A binder at this site must cover greasy side chains while accommodating the charges and exposed backbone around them, all without compromising its own fold. The target is a PemK-like protein from Paenibacillus sp. GM2FR, and the binder is a helical minibinder of 75 residues. Every structure and binding effect here is a computational prediction, not a measurement.

Target sequence: MIVHMFYYGIRYIVFFKKILMRLEESDMMENIKENINVGEIWFADLGKKEGSVQSGRRPVIVMFNHDYSPLIGIVPLTSKVKKKFPVHVDFFTYEGLKEDSTALVEQITTLHYSNFKFKITEVTPKKMNLLKKAYLIHTGIEIPPELL

Starting binder, the first lead: MSWSSDTSAGMSLDDLQARLEFIMEMIENNSRALRRLRRRGDDSDEIRAVERALARAFVMLGQARQDMAEYLARQ

Edits always refer to the binder, and each design is built on the current lead.

## Design 1

Problem: Explain whether the M11Y, F22I, E25Y variant is predicted to gain or lose affinity compared with the current lead.

Solution: It loses a great deal of predicted affinity and has no reliable pose. In the lead, F22 on helix 2 nestles among target F43, P59, L97, K98, F118 and I120. Loop residue M11 touches target F118, and E25 pairs with target K98. Isoleucine may fill the pocket poorly, but the three edits cannot be separated.

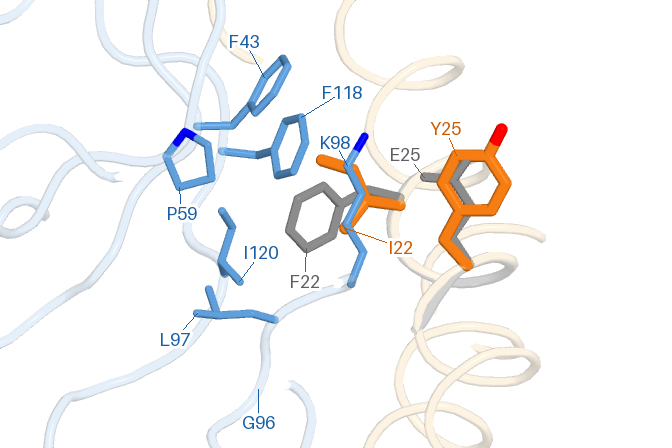
F22I and E25Y overlaid on the lead's pose near target F43, K98 and F118, with old side chains gray, new ones orange and target residues blue. Each close-up shows one of several predicted models, with close polar atoms joined by dashes; some don't hold up in repeat predictions, and the text doesn't count them.

## Design 2

Problem: True or false: D6M, S8A and N29S are predicted to favor binding.

Solution: True, and this becomes the current lead. On helix 2, S29 keeps the asparagine's hydrogen bond to the target K98 backbone and also rests against target T93, to which binder N30 gains a hydrogen bond. The shorter side chain may allow a closer fit. Positions 6 and 8 in helix 1 make no lasting contact, though they could contribute indirectly.

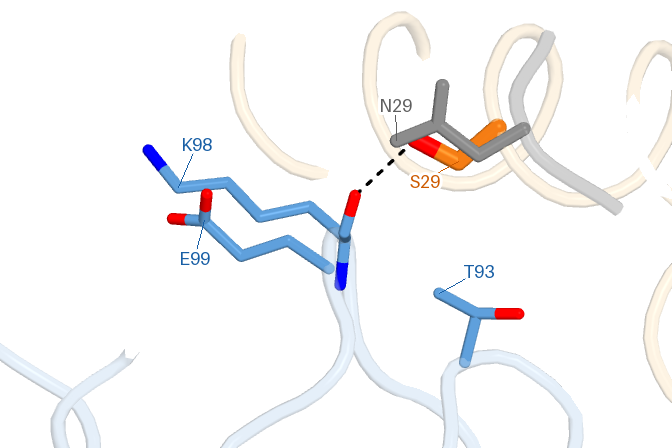
N29S beside target T93 and K98.

## Design 3

Problem: Will S2K, S4Q, M11W and F22D let the binder engage the target more strongly in the model?

Solution: No, far less strongly, and no dependable pose emerges. Positions 2 and 4 had no stable contacts, while M11 lay against target F118. The likeliest culprit is F22D, which offers a small, charged group to a largely hydrophobic pocket.

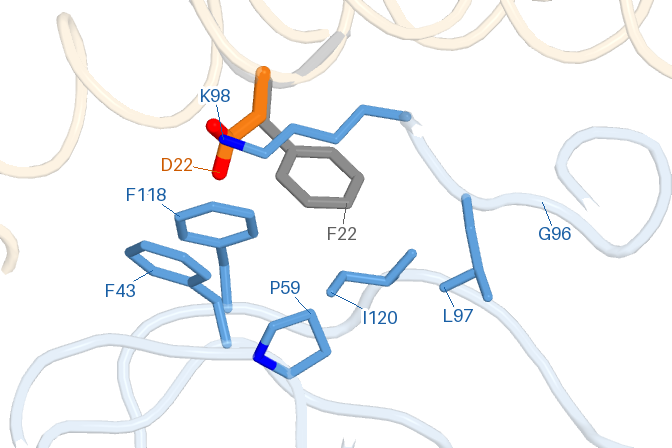
F22D overlaid on the lead's pose among target F43, L97 and F118.

## Design 4

Problem: What happens to predicted binding when the binder carries D14Y, A18V and R19L?

Solution: It probably deteriorates sharply. On helix 2, Y14 now presses on target R57, V18 presses on target F43 and F118, and L19 retains the arginine's contact with F118. However, the pose shifts: binder D15 leaves target K117, and F22 loses target P59 and L97. Added bulk may lever the helix out of place.

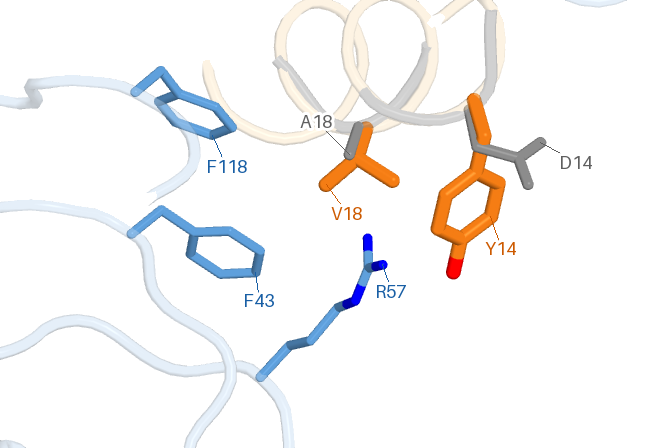
A18V and D14Y near target F43, R57 and F118, with the old binder overlaid on the new pose.

## Design 5

Problem: Explain whether D14N, E46V and M60L raise or lower predicted affinity.

Solution: Neither; it is roughly conserved, and the lead stands. N14 grazes target R57 as the aspartate did. On helix 3, V46 loosens the contact with target Y94, and L60 gives up a faint one with target I120. These contacts appear peripheral.

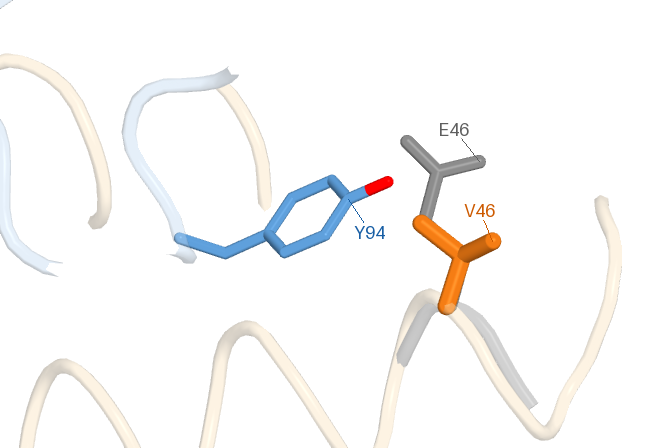
E46V beside target Y94.

## Design 6

Problem: True or false: F22W, E25Y, E46P and A49V are expected to favor binding.

Solution: False; they are expected to disfavor it heavily. W22 keeps the pocket contacts and adds a hydrogen bond to the target G96 backbone, but binder M26 loses target L97 and K98, perhaps through crowding. Y25 forfeits the salt bridge to K98, and N30 loses a hydrogen bond to target T93. V49 stays on target Y94, whereas P46 leaves it and may distort helix 3.

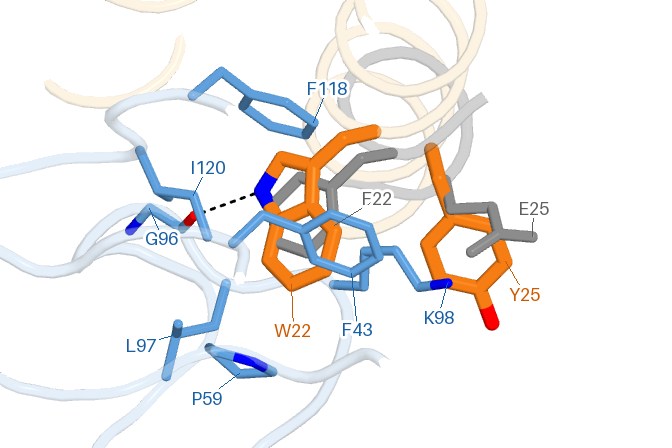
F22W and E25Y near target G96, K98 and F118.

## Design 7

Problem: Will E25R, M26R, A49L and R56P strengthen modelled binding?

Solution: No, it becomes much weaker. R26 adds hydrogen bonds to the backbone of target G96 and I120, and L49 stays on target Y94, although binder E46 loses that contact. R25 cannot form a salt bridge with target K98. Partly burying the charge of R26 or breaking helix 3 with P56 could outweigh the new bonds.

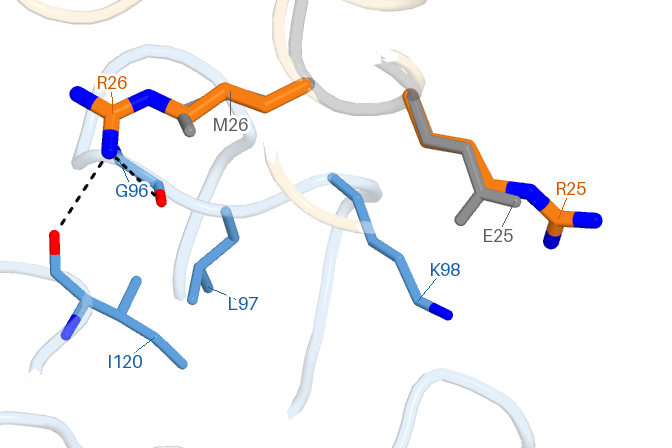
M26R and E25R near target G96, K98 and I120.

## Design 8

Problem: How does predicted binding respond to M6L, D15E and R19D?

Solution: It probably worsens greatly, and the pose becomes uncertain. M6 had no regular partner, but D15 lay against target K117 and R19 against target F118. Arginine has a long hydrocarbon stem that can cover a ring, so a short, charged aspartate is plausibly a poor substitute.

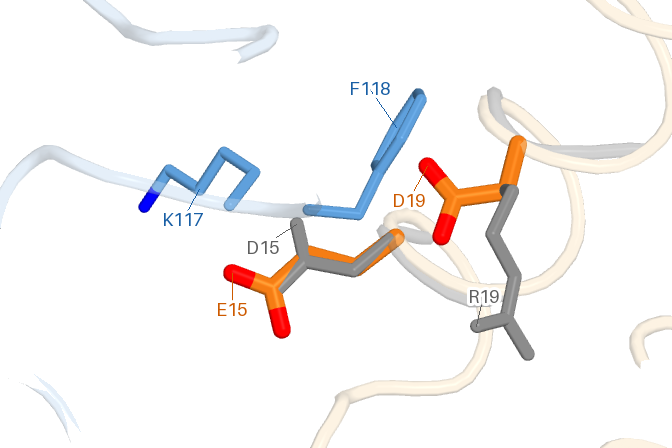
R19D and D15E overlaid on the lead's pose beside target K117 and F118.

## Design 9

Problem: Explain whether the R19Y, F22Y variant gains or loses predicted affinity.

Solution: It loses predicted affinity. Y19 still meets target F118, while Y22 gains a hydrogen bond to the target K98 backbone and loses target P59. The pose shifts, with binder M1 reaching target K119. These contacts do not reveal which tyrosine is responsible.

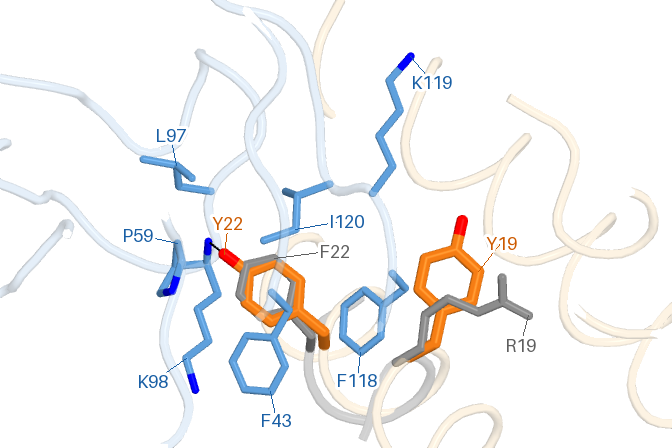
F22Y and R19Y near target P59, K98 and F118.

## Design 10

Problem: True or false: F22L and E25F would favor binding in the model.

Solution: False; they would strongly disfavor it, leaving no trustworthy pose. F25 removes the charge that paired with target K98. Leucine at 22 is hydrophobic but lacks a broad, flat ring, which suggests that greasiness alone may not satisfy the pocket.

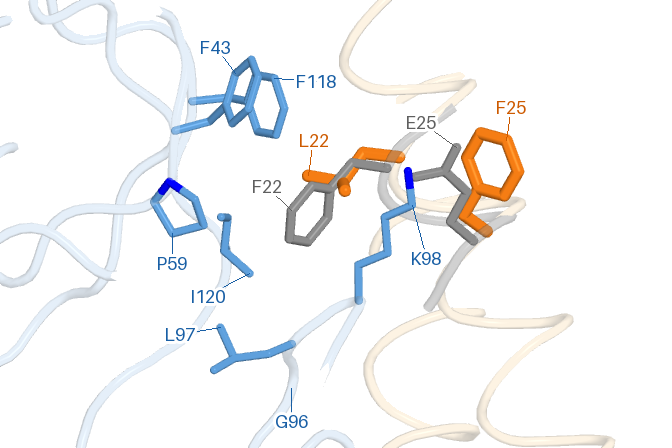
F22L and E25F near target F43, K98 and F118.

## Design 11

Problem: Will F22Y and M26V let the binder engage the target more strongly, as computed?

Solution: Yes, more strongly, and this becomes the current lead. Y22 again trades target P59 for a hydrogen bond to the K98 backbone. One turn along helix 2, V26 preserves methionine's contacts with target G96, L97 and K98. Binder W3 gains target K119, while N30 loses a hydrogen bond to target T93. Compared with design 9, tyrosine at 22 may benefit from a smaller neighbor, from keeping R19, or both.

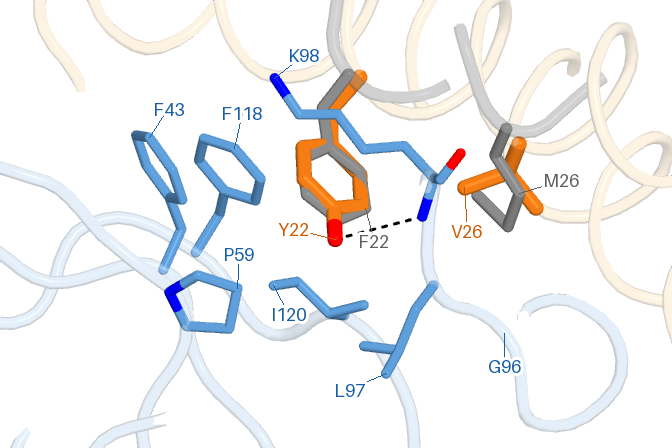
F22Y and M26V near target G96, L97, K98 and F118.

## Design 12

Problem: What happens to predicted binding with W3Y and E25R?

Solution: It probably stays level, so the lead is unchanged. In helix 1, W3 touched target N35, W42 and K119 and hydrogen-bonded to the N35 backbone, whereas Y3 holds none of these. R25 still lies against target K98 without the salt bridge. Neither lost interaction seems essential.

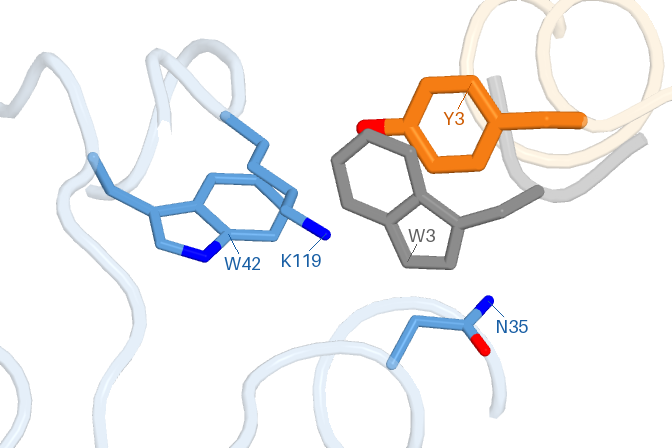
W3Y near target N35, W42 and K119.

## Design 13

Problem: Explain whether A9I, M11F, Y22L and V26K increase or reduce predicted affinity.

Solution: They reduce it severely, and no convincing pose remains. In the loop, A9 had no fixed partner and M11 touched target F118. L22 removes both the ring and its hydrogen bond, while K26 brings a charge to where valine met target L97. Either helix 2 edit could undermine the central packing.

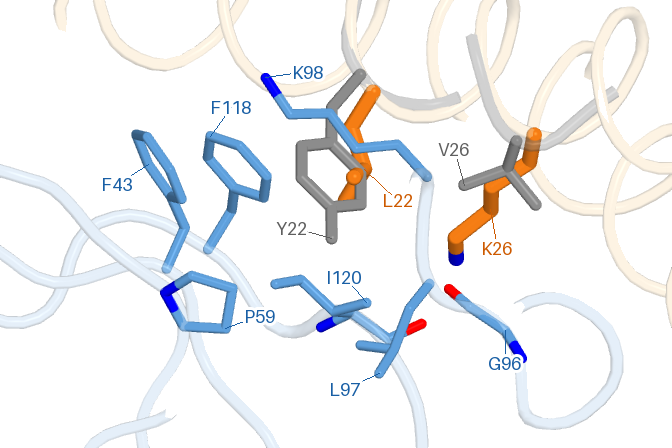
Y22L and V26K overlaid on the lead's pose near target L97, K98 and F118.

## Design 14

Problem: True or false: Y22D and E25K are predicted to favor binding.

Solution: False; they are predicted to disfavor it greatly, and the pose is unresolved. K25 puts a positive charge beside target K98, but arginine was tolerated there. Suspicion therefore falls on D22, which replaces the pocket's ring with a carboxylate that is costly to bury.

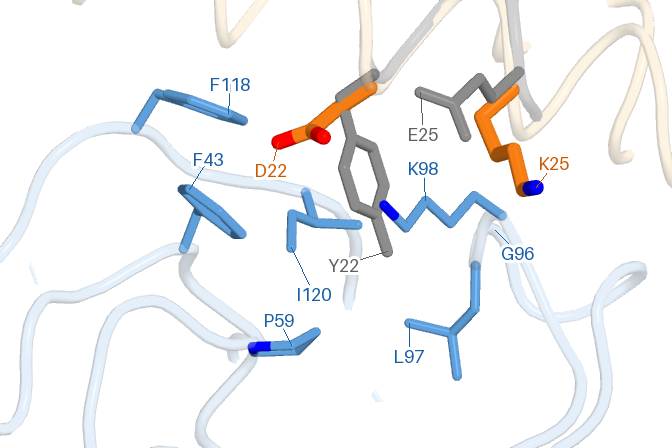
Y22D and E25K overlaid on the lead's pose near target F43, K98 and F118.

## Design 15

Problem: Will A18V, Y22K, N30Q and R56F tighten modelled binding?

Solution: No, it is far weaker, with no credible pose. A18 only brushed target F118, N30 hydrogen-bonded to the backbone of target T93 and Y94, and R56 bonded to target T121. Lysine seems ill suited to the pocket, and a longer Q30 may misplace its amide, though neither effect is isolated.

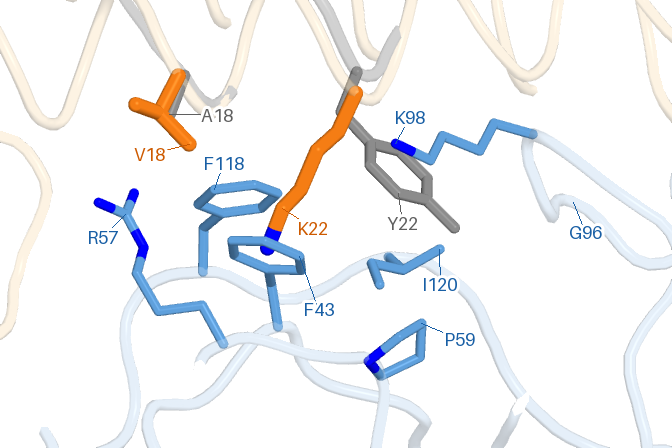
Y22K and A18V overlaid on the lead's pose near target F43, R57 and F118.

## Design 16

Problem: What is expected to happen to binding with G10R, R19Q and A49V?

Solution: It probably holds steady, and the lead remains. Loop residue R10 skims target M28. Q19 maintains contact with target F118, suggesting that a positive charge is unnecessary there. V49 stays on target Y94, while binder V50 loses Y94 and W3 loses target K119, at little apparent net cost.

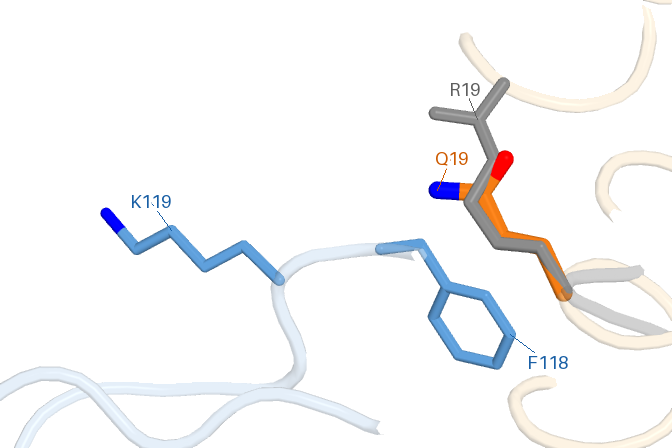
R19Q beside target F118 and K119.

## Design 17

Problem: Explain whether the G10K, E25P, R56F variant gains or loses predicted affinity.

Solution: It loses substantially in the prediction. K10 reaches target E25, M28 and M29, and F56 exchanges a hydrogen bond to target T121 for packing on target K119, I120 and T121. Yet binder S29 loses its hold on target T93 and K98. P25, one turn earlier, drops the salt bridge and may kink helix 2, which could explain that loss.

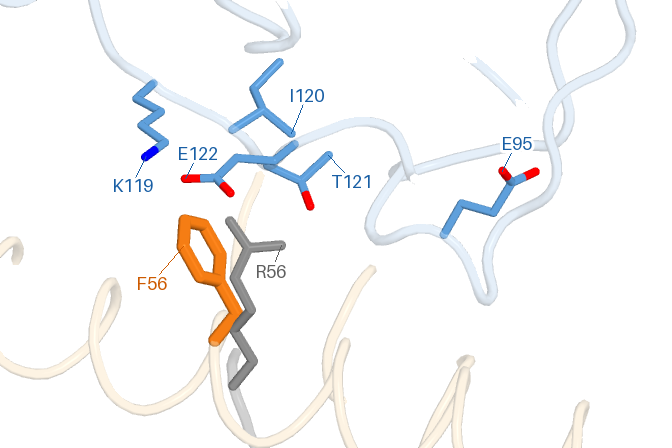
R56F near target K119, I120 and T121.

## Design 18

Problem: True or false: E21D, E25G, A33R and R56K are predicted to favor binding.

Solution: True, and this becomes the current lead. A33 on helix 2 made no lasting contact, but R33 hydrogen-bonds to target T93, lies against Y94 and forms a salt bridge with D100. Binder N30 also regains its bond to T93. G25 gives up its salt bridge, K56 only grazes target T121, and position 21 stays out of contact. R33 is the likeliest source of the gain, although it is not tested alone.

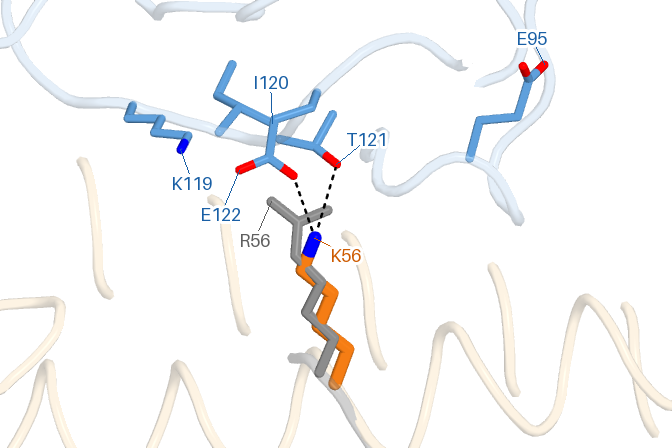
R56K near target I120 and T121.

## Design 19

Problem: Will D14W and M60V let the binder engage the target more strongly in the model?

Solution: No, about as strongly, so the lead is retained. W14 abandons the salt bridge with target R57, and V60 loses a marginal contact with target I120. Both positions again appear tolerant.

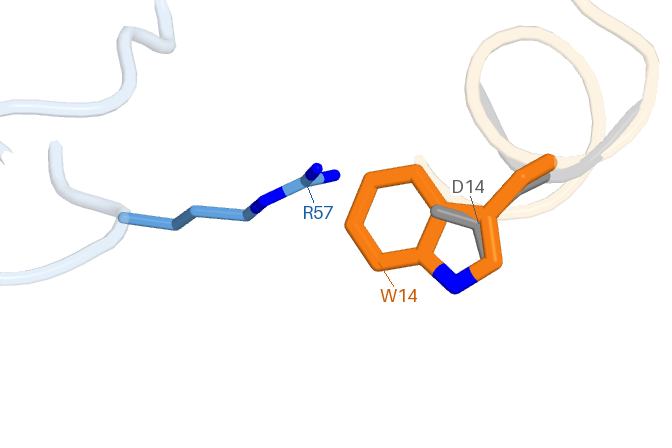
D14W beside target R57.

## The resulting binder

Design 18 is the best overall, with far better predicted binding than the start and a confidently modelled interface. It carries D6M, S8A, E21D, F22Y, E25G, M26V, N29S, A33R and R56K.

Final sequence: MSWSSMTAAGMSLDDLQARLDYIMGVIESNSRRLRRLRRRGDDSDEIRAVERALAKAFVMLGQARQDMAEYLARQ

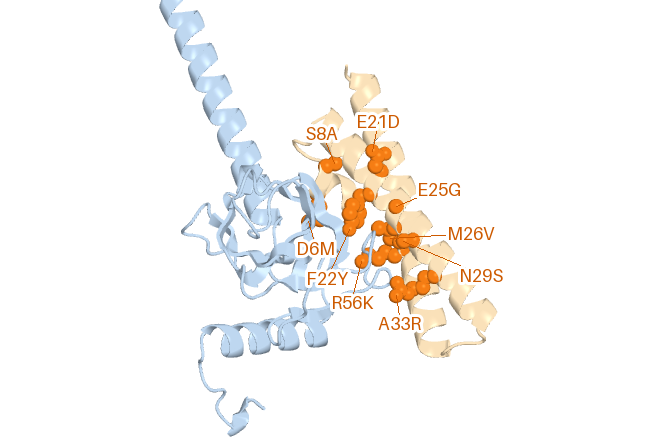
The final complex, with the target pale blue, the binder pale orange and side chains that differ from the start as orange spheres.

## What this target wants

The predictions favor an aromatic ring at binder position 22, set among target F43, P59, L97, K98, F118 and I120. Tyrosine, paired with a compact hydrophobic V26, does best and also hydrogen-bonds to the K98 backbone. Every design with a nonaromatic residue at 22 loses its pose, though each carries other edits too.

Along the target loop spanning T93 to D100, the models favor polar partners: a small S29, the amide of N30 and a long, positive R33. Helix 3 covers target Y94 with binder positions 46, 49, 50 and 53. Near target F118, the favored designs keep M11, a small A18 and arginine at 19, where glutamine is also tolerated.

The salt bridges from binder positions 14 and 25 appear dispensable. The predictions argue against prolines in the helices, charges at 22 or 26, and added bulk around 18 and 19, since extra contacts seem to offer little when the central packing is disturbed.